# Tuning an antibody Fv against a UPF0175 family protein

The target is a UPF0175 family protein from a Chloroflexota bacterium: MIEQWQLNQVVKLSQQQPDLVSRAFDDFFHAHNDLWYAVVVGAYLDREINLGRAAELLGLSRAELQKRFATQGIPLRLGAQDIQDARAELQAIESWRQL

The starting Fv pairs a heavy chain (HC) with a light chain (LC): VH: QVQLQQPGAELVKPGTSMKLSCKASGYTFTDYPMHWVKQRPGQGLEWIGMINPDTGKTKYNENFKSKATLTVDKSSSTAYMQFSSLTSEDSAVYYCVRLLLSSGTGIIALDYWGQGTTLTVSS VL: DIVLTQSPASLAVSLGQRATISCRASESAILSGVNLLHWYQQKPGQPPKLLIFRASLLASGIPVRFSGSGSRTDFTLTINPVEADDVATYYCHQLARLPTTFGSGTKLEIK

Predicted starting complex, target first:
Amino acid sequence: MIEQWQLNQVVKLSQQQPDLVSRAFDDFFHAHNDLWYAVVVGAYLDREINLGRAAELLGLSRAELQKRFATQGIPLRLGAQDIQDARAELQAIESWRQL
Amino acid sequence: QVQLQQPGAELVKPGTSMKLSCKASGYTFTDYPMHWVKQRPGQGLEWIGMINPDTGKTKYNENFKSKATLTVDKSSSTAYMQFSSLTSEDSAVYYCVRLLLSSGTGIIALDYWGQGTTLTVSS
Amino acid sequence: DIVLTQSPASLAVSLGQRATISCRASESAILSGVNLLHWYQQKPGQPPKLLIFRASLLASGIPVRFSGSGSRTDFTLTINPVEADDVATYYCHQLARLPTTFGSGTKLEIK
Repeated sequence: MIEQWQLNQVVKLSQQQPDLVSRAFDDFFHAHNDLWYAVVVGAYLDREINLGRAAELLGLSRAELQKRFATQGIPLRLGAQDIQDARAELQAIESWRQL
Repeated sequence: QVQLQQPGAELVKPGTSMKLSCKASGYTFTDYPMHWVKQRPGQGLEWIGMINPDTGKTKYNENFKSKATLTVDKSSSTAYMQFSSLTSEDSAVYYCVRLLLSSGTGIIALDYWGQGTTLTVSS
Repeated sequence: DIVLTQSPASLAVSLGQRATISCRASESAILSGVNLLHWYQQKPGQPPKLLIFRASLLASGIPVRFSGSGSRTDFTLTINPVEADDVATYYCHQLARLPTTFGSGTKLEIK
């Protein structure tokens, strides 16, 4: 069972030794992809990150994550940044098609 | 199921012209640009140019403008690269590569590569 | 032209450990607000295979032990944990500007 003092010390250590903590988190979440997914979805639901950022963190396209959310019953939330990201994607595609 | 079929090897003499083929299947040929890439043995990847198979419009790397001509045959879903006056410097593996442009998946990348044609220019 | 500088040129990593490969672009690899920096794996006698597109998105069928990060000019490919099947040369590639260009490659070996 994780205790609050353990989490508090990890937060403190992340400020004092950021490379150590960052590397350990990367290794941990690479080994525990289901947990990584849950953390990212939780951050999205808590409005800490938008849909586009959640997709990027999971290595998925926005469309693929939307499909998973629909299957899982997770509510889709689109803000101004999500719309701008979708427009940027289409503009990049069109730039290559016009060549 | 996407396939880009290229001949495995071609042996030709210096000074000749040669046309390399790339036959596409498993997708709508005219939907996506076709790119060509050169790789000399033990060396990196060098972009030659691209063709829009719907319009026939091309873009070339300046280093290849006088060497290569890109064309397509829509009816056979085949892209071609023709060399002018081959030299030993043209010996390399040549790849055709599809540029996938997909809003559904968000892919904007050279996603499918042919197996490559090993061109040897030798007397 | 955008020059892509990869480091290191070669890398030896023990099985189960982490490999980190960097790619630095001489100019921004952004087109219309999208990072068009991609990573490829190439094994001897095979064409390059797309691993990561748009800096951080996994191509179909690529295991999650491959990941990418970065934006604009500084990009990283991470392989964690490294497996024997990962012995290959890795290339970054930018699609933001013509001529589209590749990095010089990083050869990964097992120690």

The site centres on a helix near the target's C-terminus, where both antibody chains surround target W96, with E89, A92, I93 and R97 nearby. LC CDR2 meets a target loop at G59 and L60, while the LC framework reaches target D26, D27, H30 and N33.

Numbering is sequential along each chain. Each variant is built on and compared with the best design so far, called the template. All structures and outcomes here are computed, and none has been checked by experiment.

## 1. What do HC L101F and LC L58K do?

Result: Both are predicted to be tolerated, and the template stays.

In CDR3, the larger HC F101 adds target I93 to its contacts with W96 and R97, but loses a backbone hydrogen bond to R97. In CDR2, LC K58 stops packing against target G59 yet keeps their backbone hydrogen bond. Gains and losses may cancel.

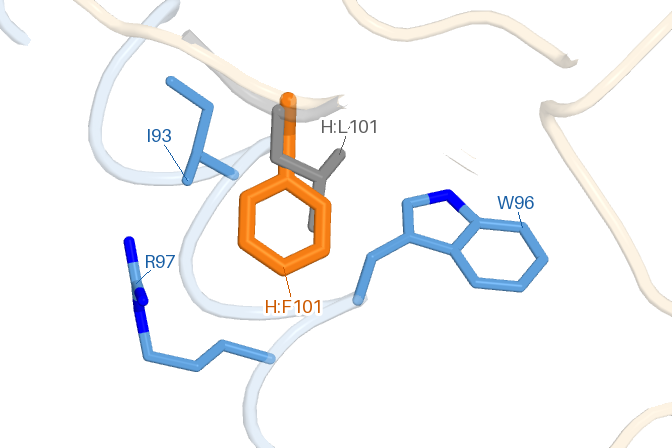
HC L101F beside target I93, W96 and R97, with the old side chain gray, the new one orange and the target blue. Dashes in these pictures mark polar contacts in a single prediction; some don't hold up in repeat predictions, and the text doesn't count them.

## 2. How does LC V34Y fare in CDR1?

Result: Predicted affinity decreases sharply.

LC V34 rests against target A88 and A92. The variant has no reliable modelled pose, but a plausible reading is that a tyrosine ring cannot fit where compact valine sits so close to the helix.

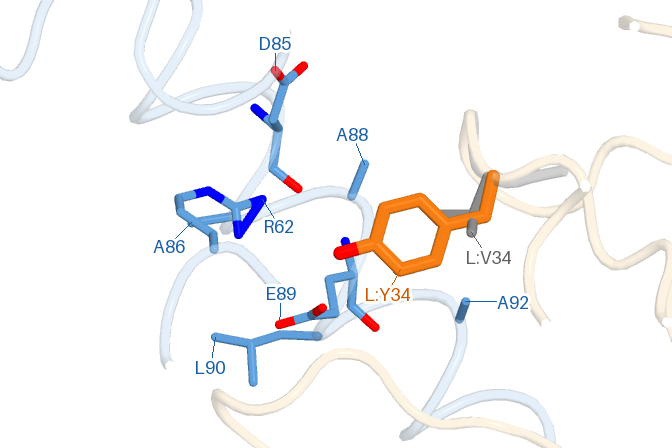
LC V34Y overlaid on the template's pose, near target A88, E89 and A92.

## 3. What about HC L99M with HC S103E in CDR3?

Result: Computed binding is about level, so neither is kept.

Methionine, also flexible and nonpolar, preserves HC L99's contact with target W96. HC E103 reaches target L90 and I93, which serine only grazes, and forms a salt bridge with R97. Meanwhile HC L101 loses its hold on that arginine, possibly offsetting the gain.

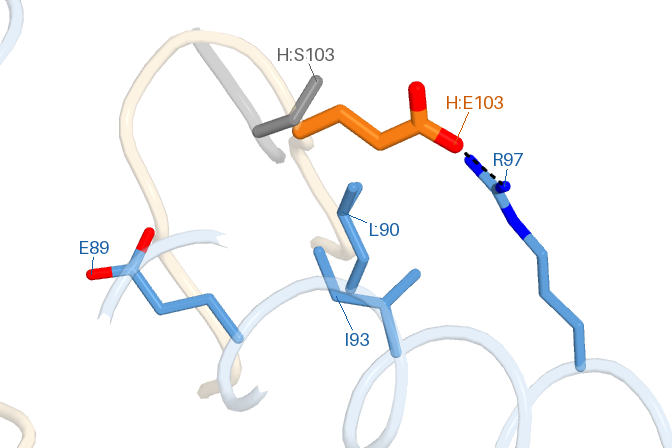
HC S103E with target E89, L90, I93 and R97.

## 4. Do HC S103T and HC T105I shift binding?

Result: Predicted affinity is essentially unchanged, as is the template.

With its extra methyl group, HC T103 packs against target L90 and I93. However, HC position 105 loses its backbone hydrogen bond to target S61, and HC L101 loses its own to target R97. The loop seems to trade polar contacts for packing.

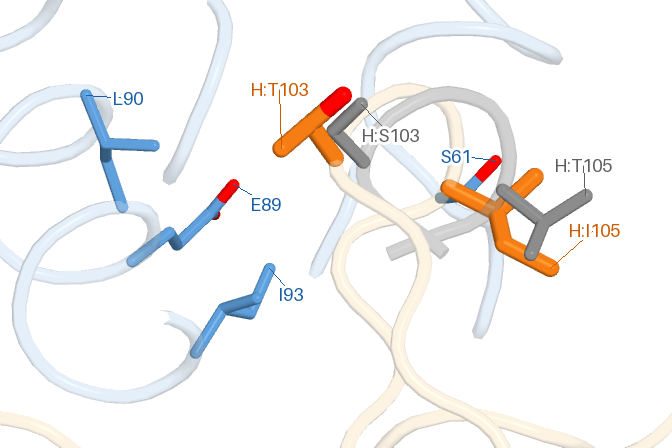
HC S103T and T105I near target S61, E89, L90 and I93.

## 5. What follows from LC V34F and LC L57T?

Result: The variant is predicted to bind far more weakly.

In the template, LC V34 meets target A88 and A92, and LC L57 in CDR2 covers target G59 and L60. The new contacts are uncertain. A second ring at LC position 34 again suggests crowding, though the shorter, more polar threonine could contribute.

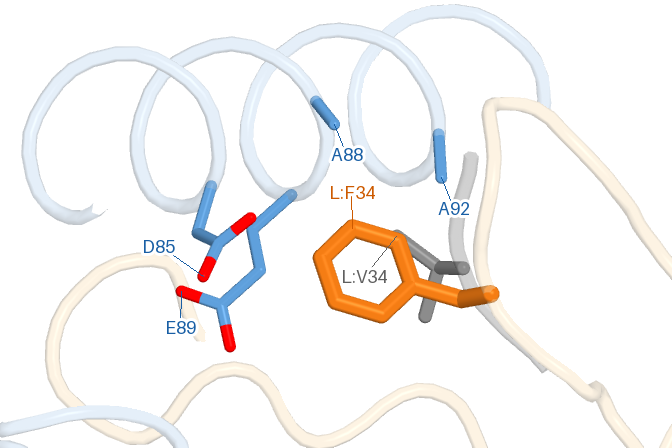
LC V34F facing target D85, A88, E89 and A92.

## 6. How do HC P33V and HC L99V fare?

Result: Computed binding goes down steeply.

HC L99 packs against target W96, which HC P33 in CDR1 just brushes. Valine may be too short to do what leucine and methionine do, or losing proline may reshape CDR1. No dependable pose emerges, and the two effects cannot be separated.

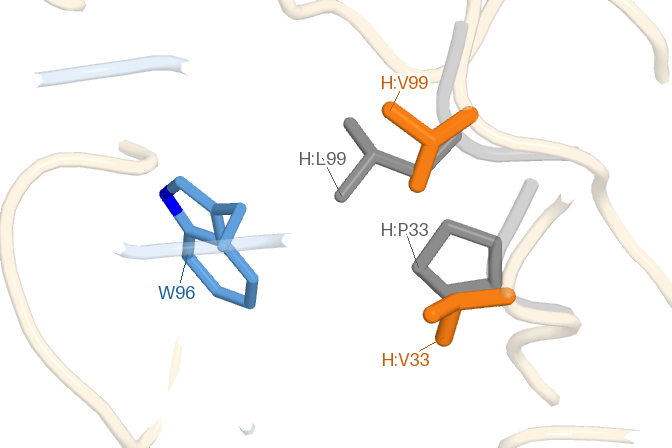
HC P33V and L99V around target W96, overlaid on the template's pose.

## 7. What happens with HC S102G and LC L57E?

Result: The pair is predicted to be severely damaging.

HC S102 hardly touches target I93, but glycine could loosen CDR3. LC L57E puts a charge where leucine lies against target G59 and L60, with acidic target E56 nearby. Both explanations are tentative, since the variant cannot be placed with confidence.

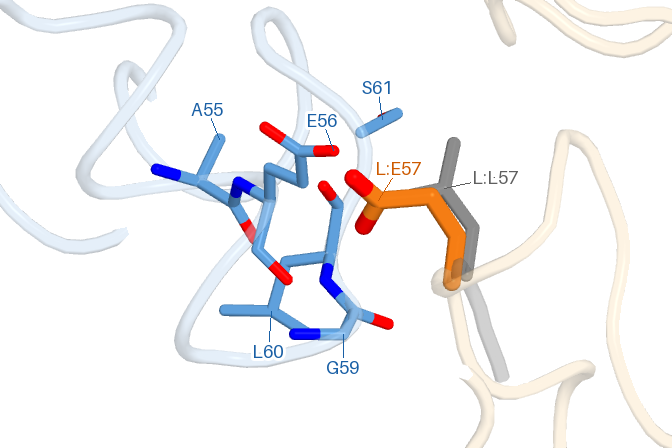
LC L57E on the template's pose, near target E56, G59, L60 and S61.

## 8. What is the effect of HC G106R with LC L98M?

Result: Predicted affinity decreases.

HC G106 skims target S61 and E89, while LC L98 in CDR3 helps enclose target W96. Arginine might seem a natural partner for that glutamate, but its bulk may not fit. Methionine could also disturb the enclosure, and the pose is too uncertain to decide.

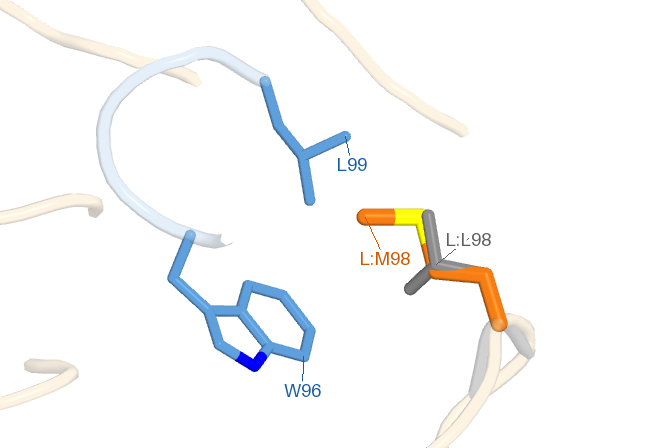
LC L98M overlaid on the template's pose, beside target W96 and L99.

## 9. What does HC S103R do alone?

Result: It is predicted to be tolerated, without displacing the template.

HC R103 gains packing against target L90 but brings its positive charge close to target R97. Serine, glutamate, threonine and arginine all appear here in similarly performing designs, suggesting a permissive position.

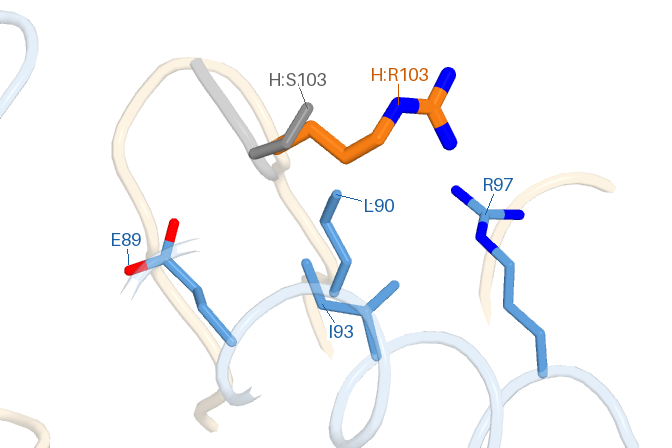
HC S103R alongside target E89, L90, I93 and R97.

## 10. How does HC G106R fare with LC S32Q?

Result: This variant is predicted to bind more weakly.

Small LC S32 in CDR1 sits against target Q91 and A92; where the longer glutamine would go is unresolved. HC G106R now appears in two weaker predictions, making it a suspect, although neither tests it alone.

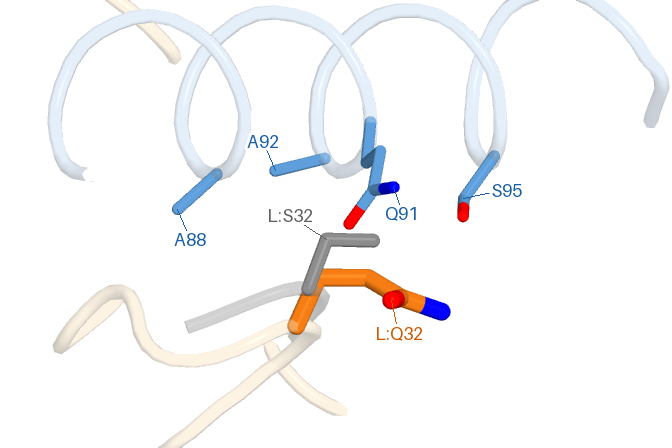
LC S32Q near target A88, Q91, A92 and S95.

## 11. What do HC Y32Q and LC S56V change?

Result: Computed binding goes up, and this variant becomes the template.

In CDR2, LC V56 packs against target E56, which serine only grazes, plausibly using the nonpolar stem of the glutamate. In CDR1, HC Y32 has marginal contact with target R97, and glutamine makes no steady contact. The visible gain is at the valine, but either substitution could be responsible.

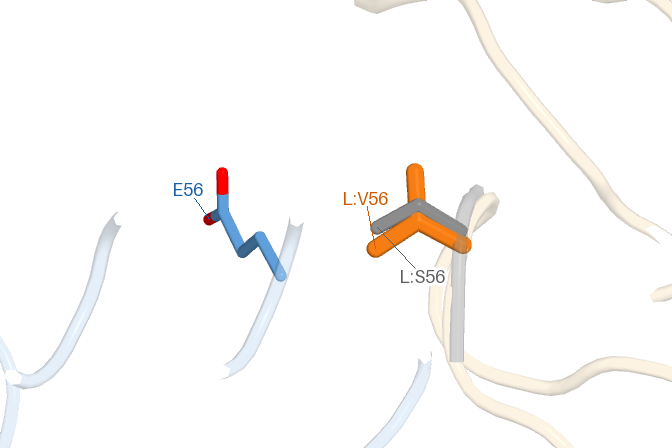
LC S56V next to target E56.

## 12. What does LC L58R do?

Result: Predicted affinity increases, and the substitution joins the template.

LC R58 keeps the backbone hydrogen bond with target G59 and adds a hydrogen bond to the backbone of target L58. Lysine in variant 1 makes no such addition, so arginine's reach and geometry may matter more than charge, although that variant also alters the HC.

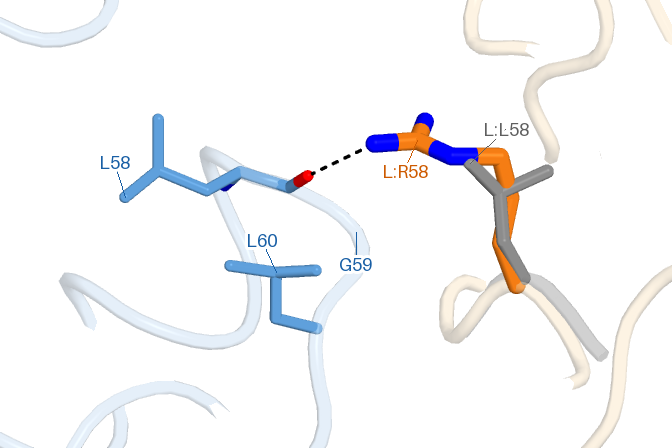
LC L58R with target L58, G59 and L60.

## 13. How does LC R54G fare in CDR2?

Result: The substitution is predicted to be damaging.

LC R54 packs against target E89 and forms a salt bridge with it. Glycine does neither. Packing gained elsewhere, including LC V34 against the same glutamate, apparently cannot replace the charge pair.

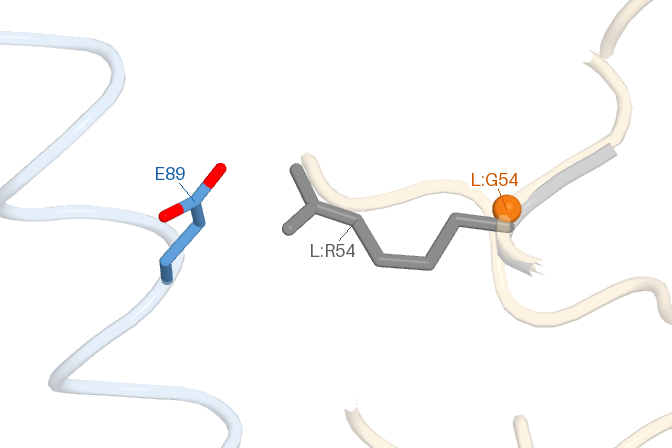
LC R54G opposite target E89.

## 14. What comes of HC S102F with LC L31Y?

Result: Computed binding goes down by a wide margin.

HC S102 lies at the fringe of target I93, and LC L31 in CDR1 contacts target A92. Either new ring might crowd the helix, though there is no trustworthy pose to show it. Both variants altering HC S102 fare badly, but each carries another substitution.

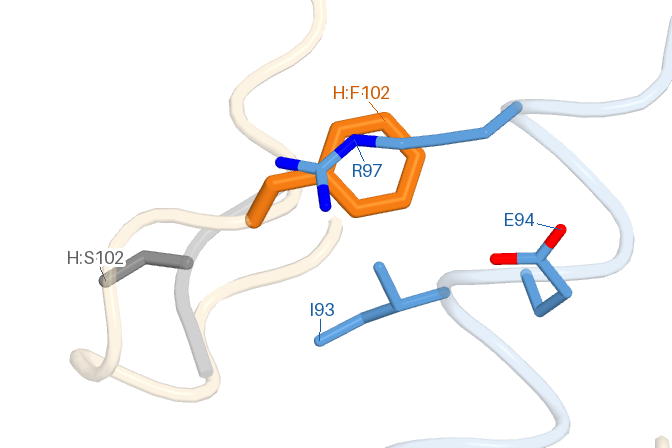
HC S102F on the template's pose, near target I93, E94 and R97.

## 15. What if HC Q32Y accompanies HC L101V?

Result: The design is predicted to bind more weakly, so both are dropped.

HC L101 spans target I93, W96 and R97, with a backbone hydrogen bond to R97. Shorter valine retains only the I93 contact, and the restored HC Y32 has no stable partner. Lost reach is a likely cause, consistent with the tolerated phenylalanine in variant 1, but the reversion may also count.

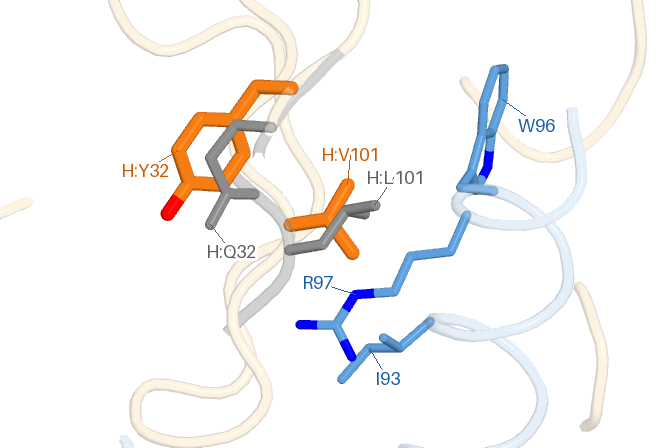
HC L101V and Q32Y with target I93, W96 and R97.

## 16. What do HC T105Y and HC G106S do in CDR3?

Result: The pair is predicted to be advantageous and is carried forward.

Both old residues make only glancing contact in the template. Now HC Y105 lays its broad side chain against target A63 and E64, while HC S106 packs against target E89 and hydrogen bonds to it. HC I108 also gains contact with target A92 and W96. Serine may fit where arginine is too large, though the credit belongs to the pair.

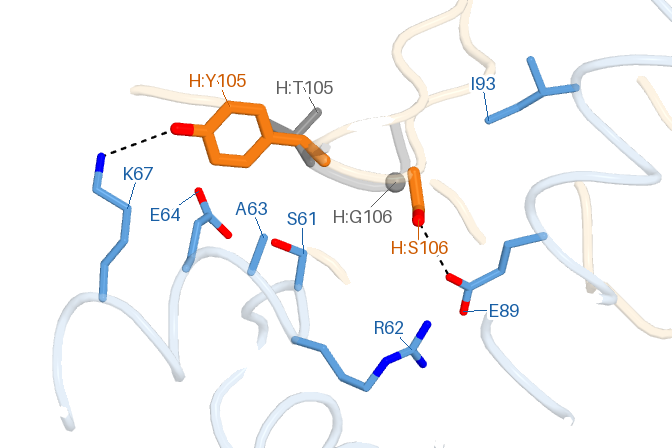
HC T105Y and G106S among target S61, A63, E64, K67 and E89.

## The resulting design and what the target wants

Variant 16 is the best overall: VH: QVQLQQPGAELVKPGTSMKLSCKASGYTFTDQPMHWVKQRPGQGLEWIGMINPDTGKTKYNENFKSKATLTVDKSSSTAYMQFSSLTSEDSAVYYCVRLLLSSGYSIIALDYWGQGTTLTVSS VL: DIVLTQSPASLAVSLGQRATISCRASESAILSGVNLLHWYQQKPGQPPKLLIFRAVLRASGIPVRFSGSGSRTDFTLTINPVEADDVATYYCHQLARLPTTFGSGTKLEIK

It carries HC Y32Q, T105Y and G106S with LC S56V and L58R. It is predicted to bind far more tightly than the starting Fv, with moderate confidence in the modelled interface.

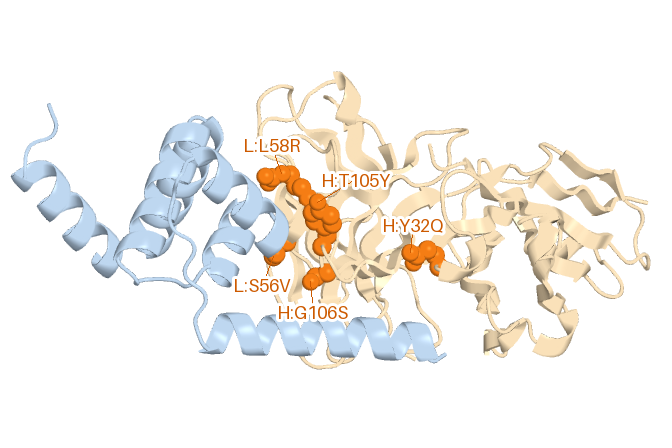
The final complex, with the target pale blue, the binder pale orange and the side chains that differ from the start as orange spheres.

The predictions favor a largely nonpolar enclosure for target W96, built from HC H35, M50, L99, L101 and I108 with LC L95 and L98. HC positions 99 and 101 seem to need hydrophobic side chains with at least leucine's reach. Opposite target A88 and A92, compact LC V34 is preferred to a ring.

Around that core, the predictions favor well-placed polar partners: LC R54 and a small hydrogen-bonding HC S106 for target E89, and LC R58 for the backbone of target L58 and G59. Aromatic HC Y105 and nonpolar LC V56 extend the packing, though each is tested only in a pair. The framework salt bridges from LC R18 to target D26 and D27 persist but are untested, and HC position 103 accepts varied chemistry.

The clearest things to avoid are aromatic bulk at LC position 34 and the loss of LC R54. Paired substitutions also caution against valine at HC 99 or 101, arginine at HC 106, polar replacements for LC L57, and changes to HC S102.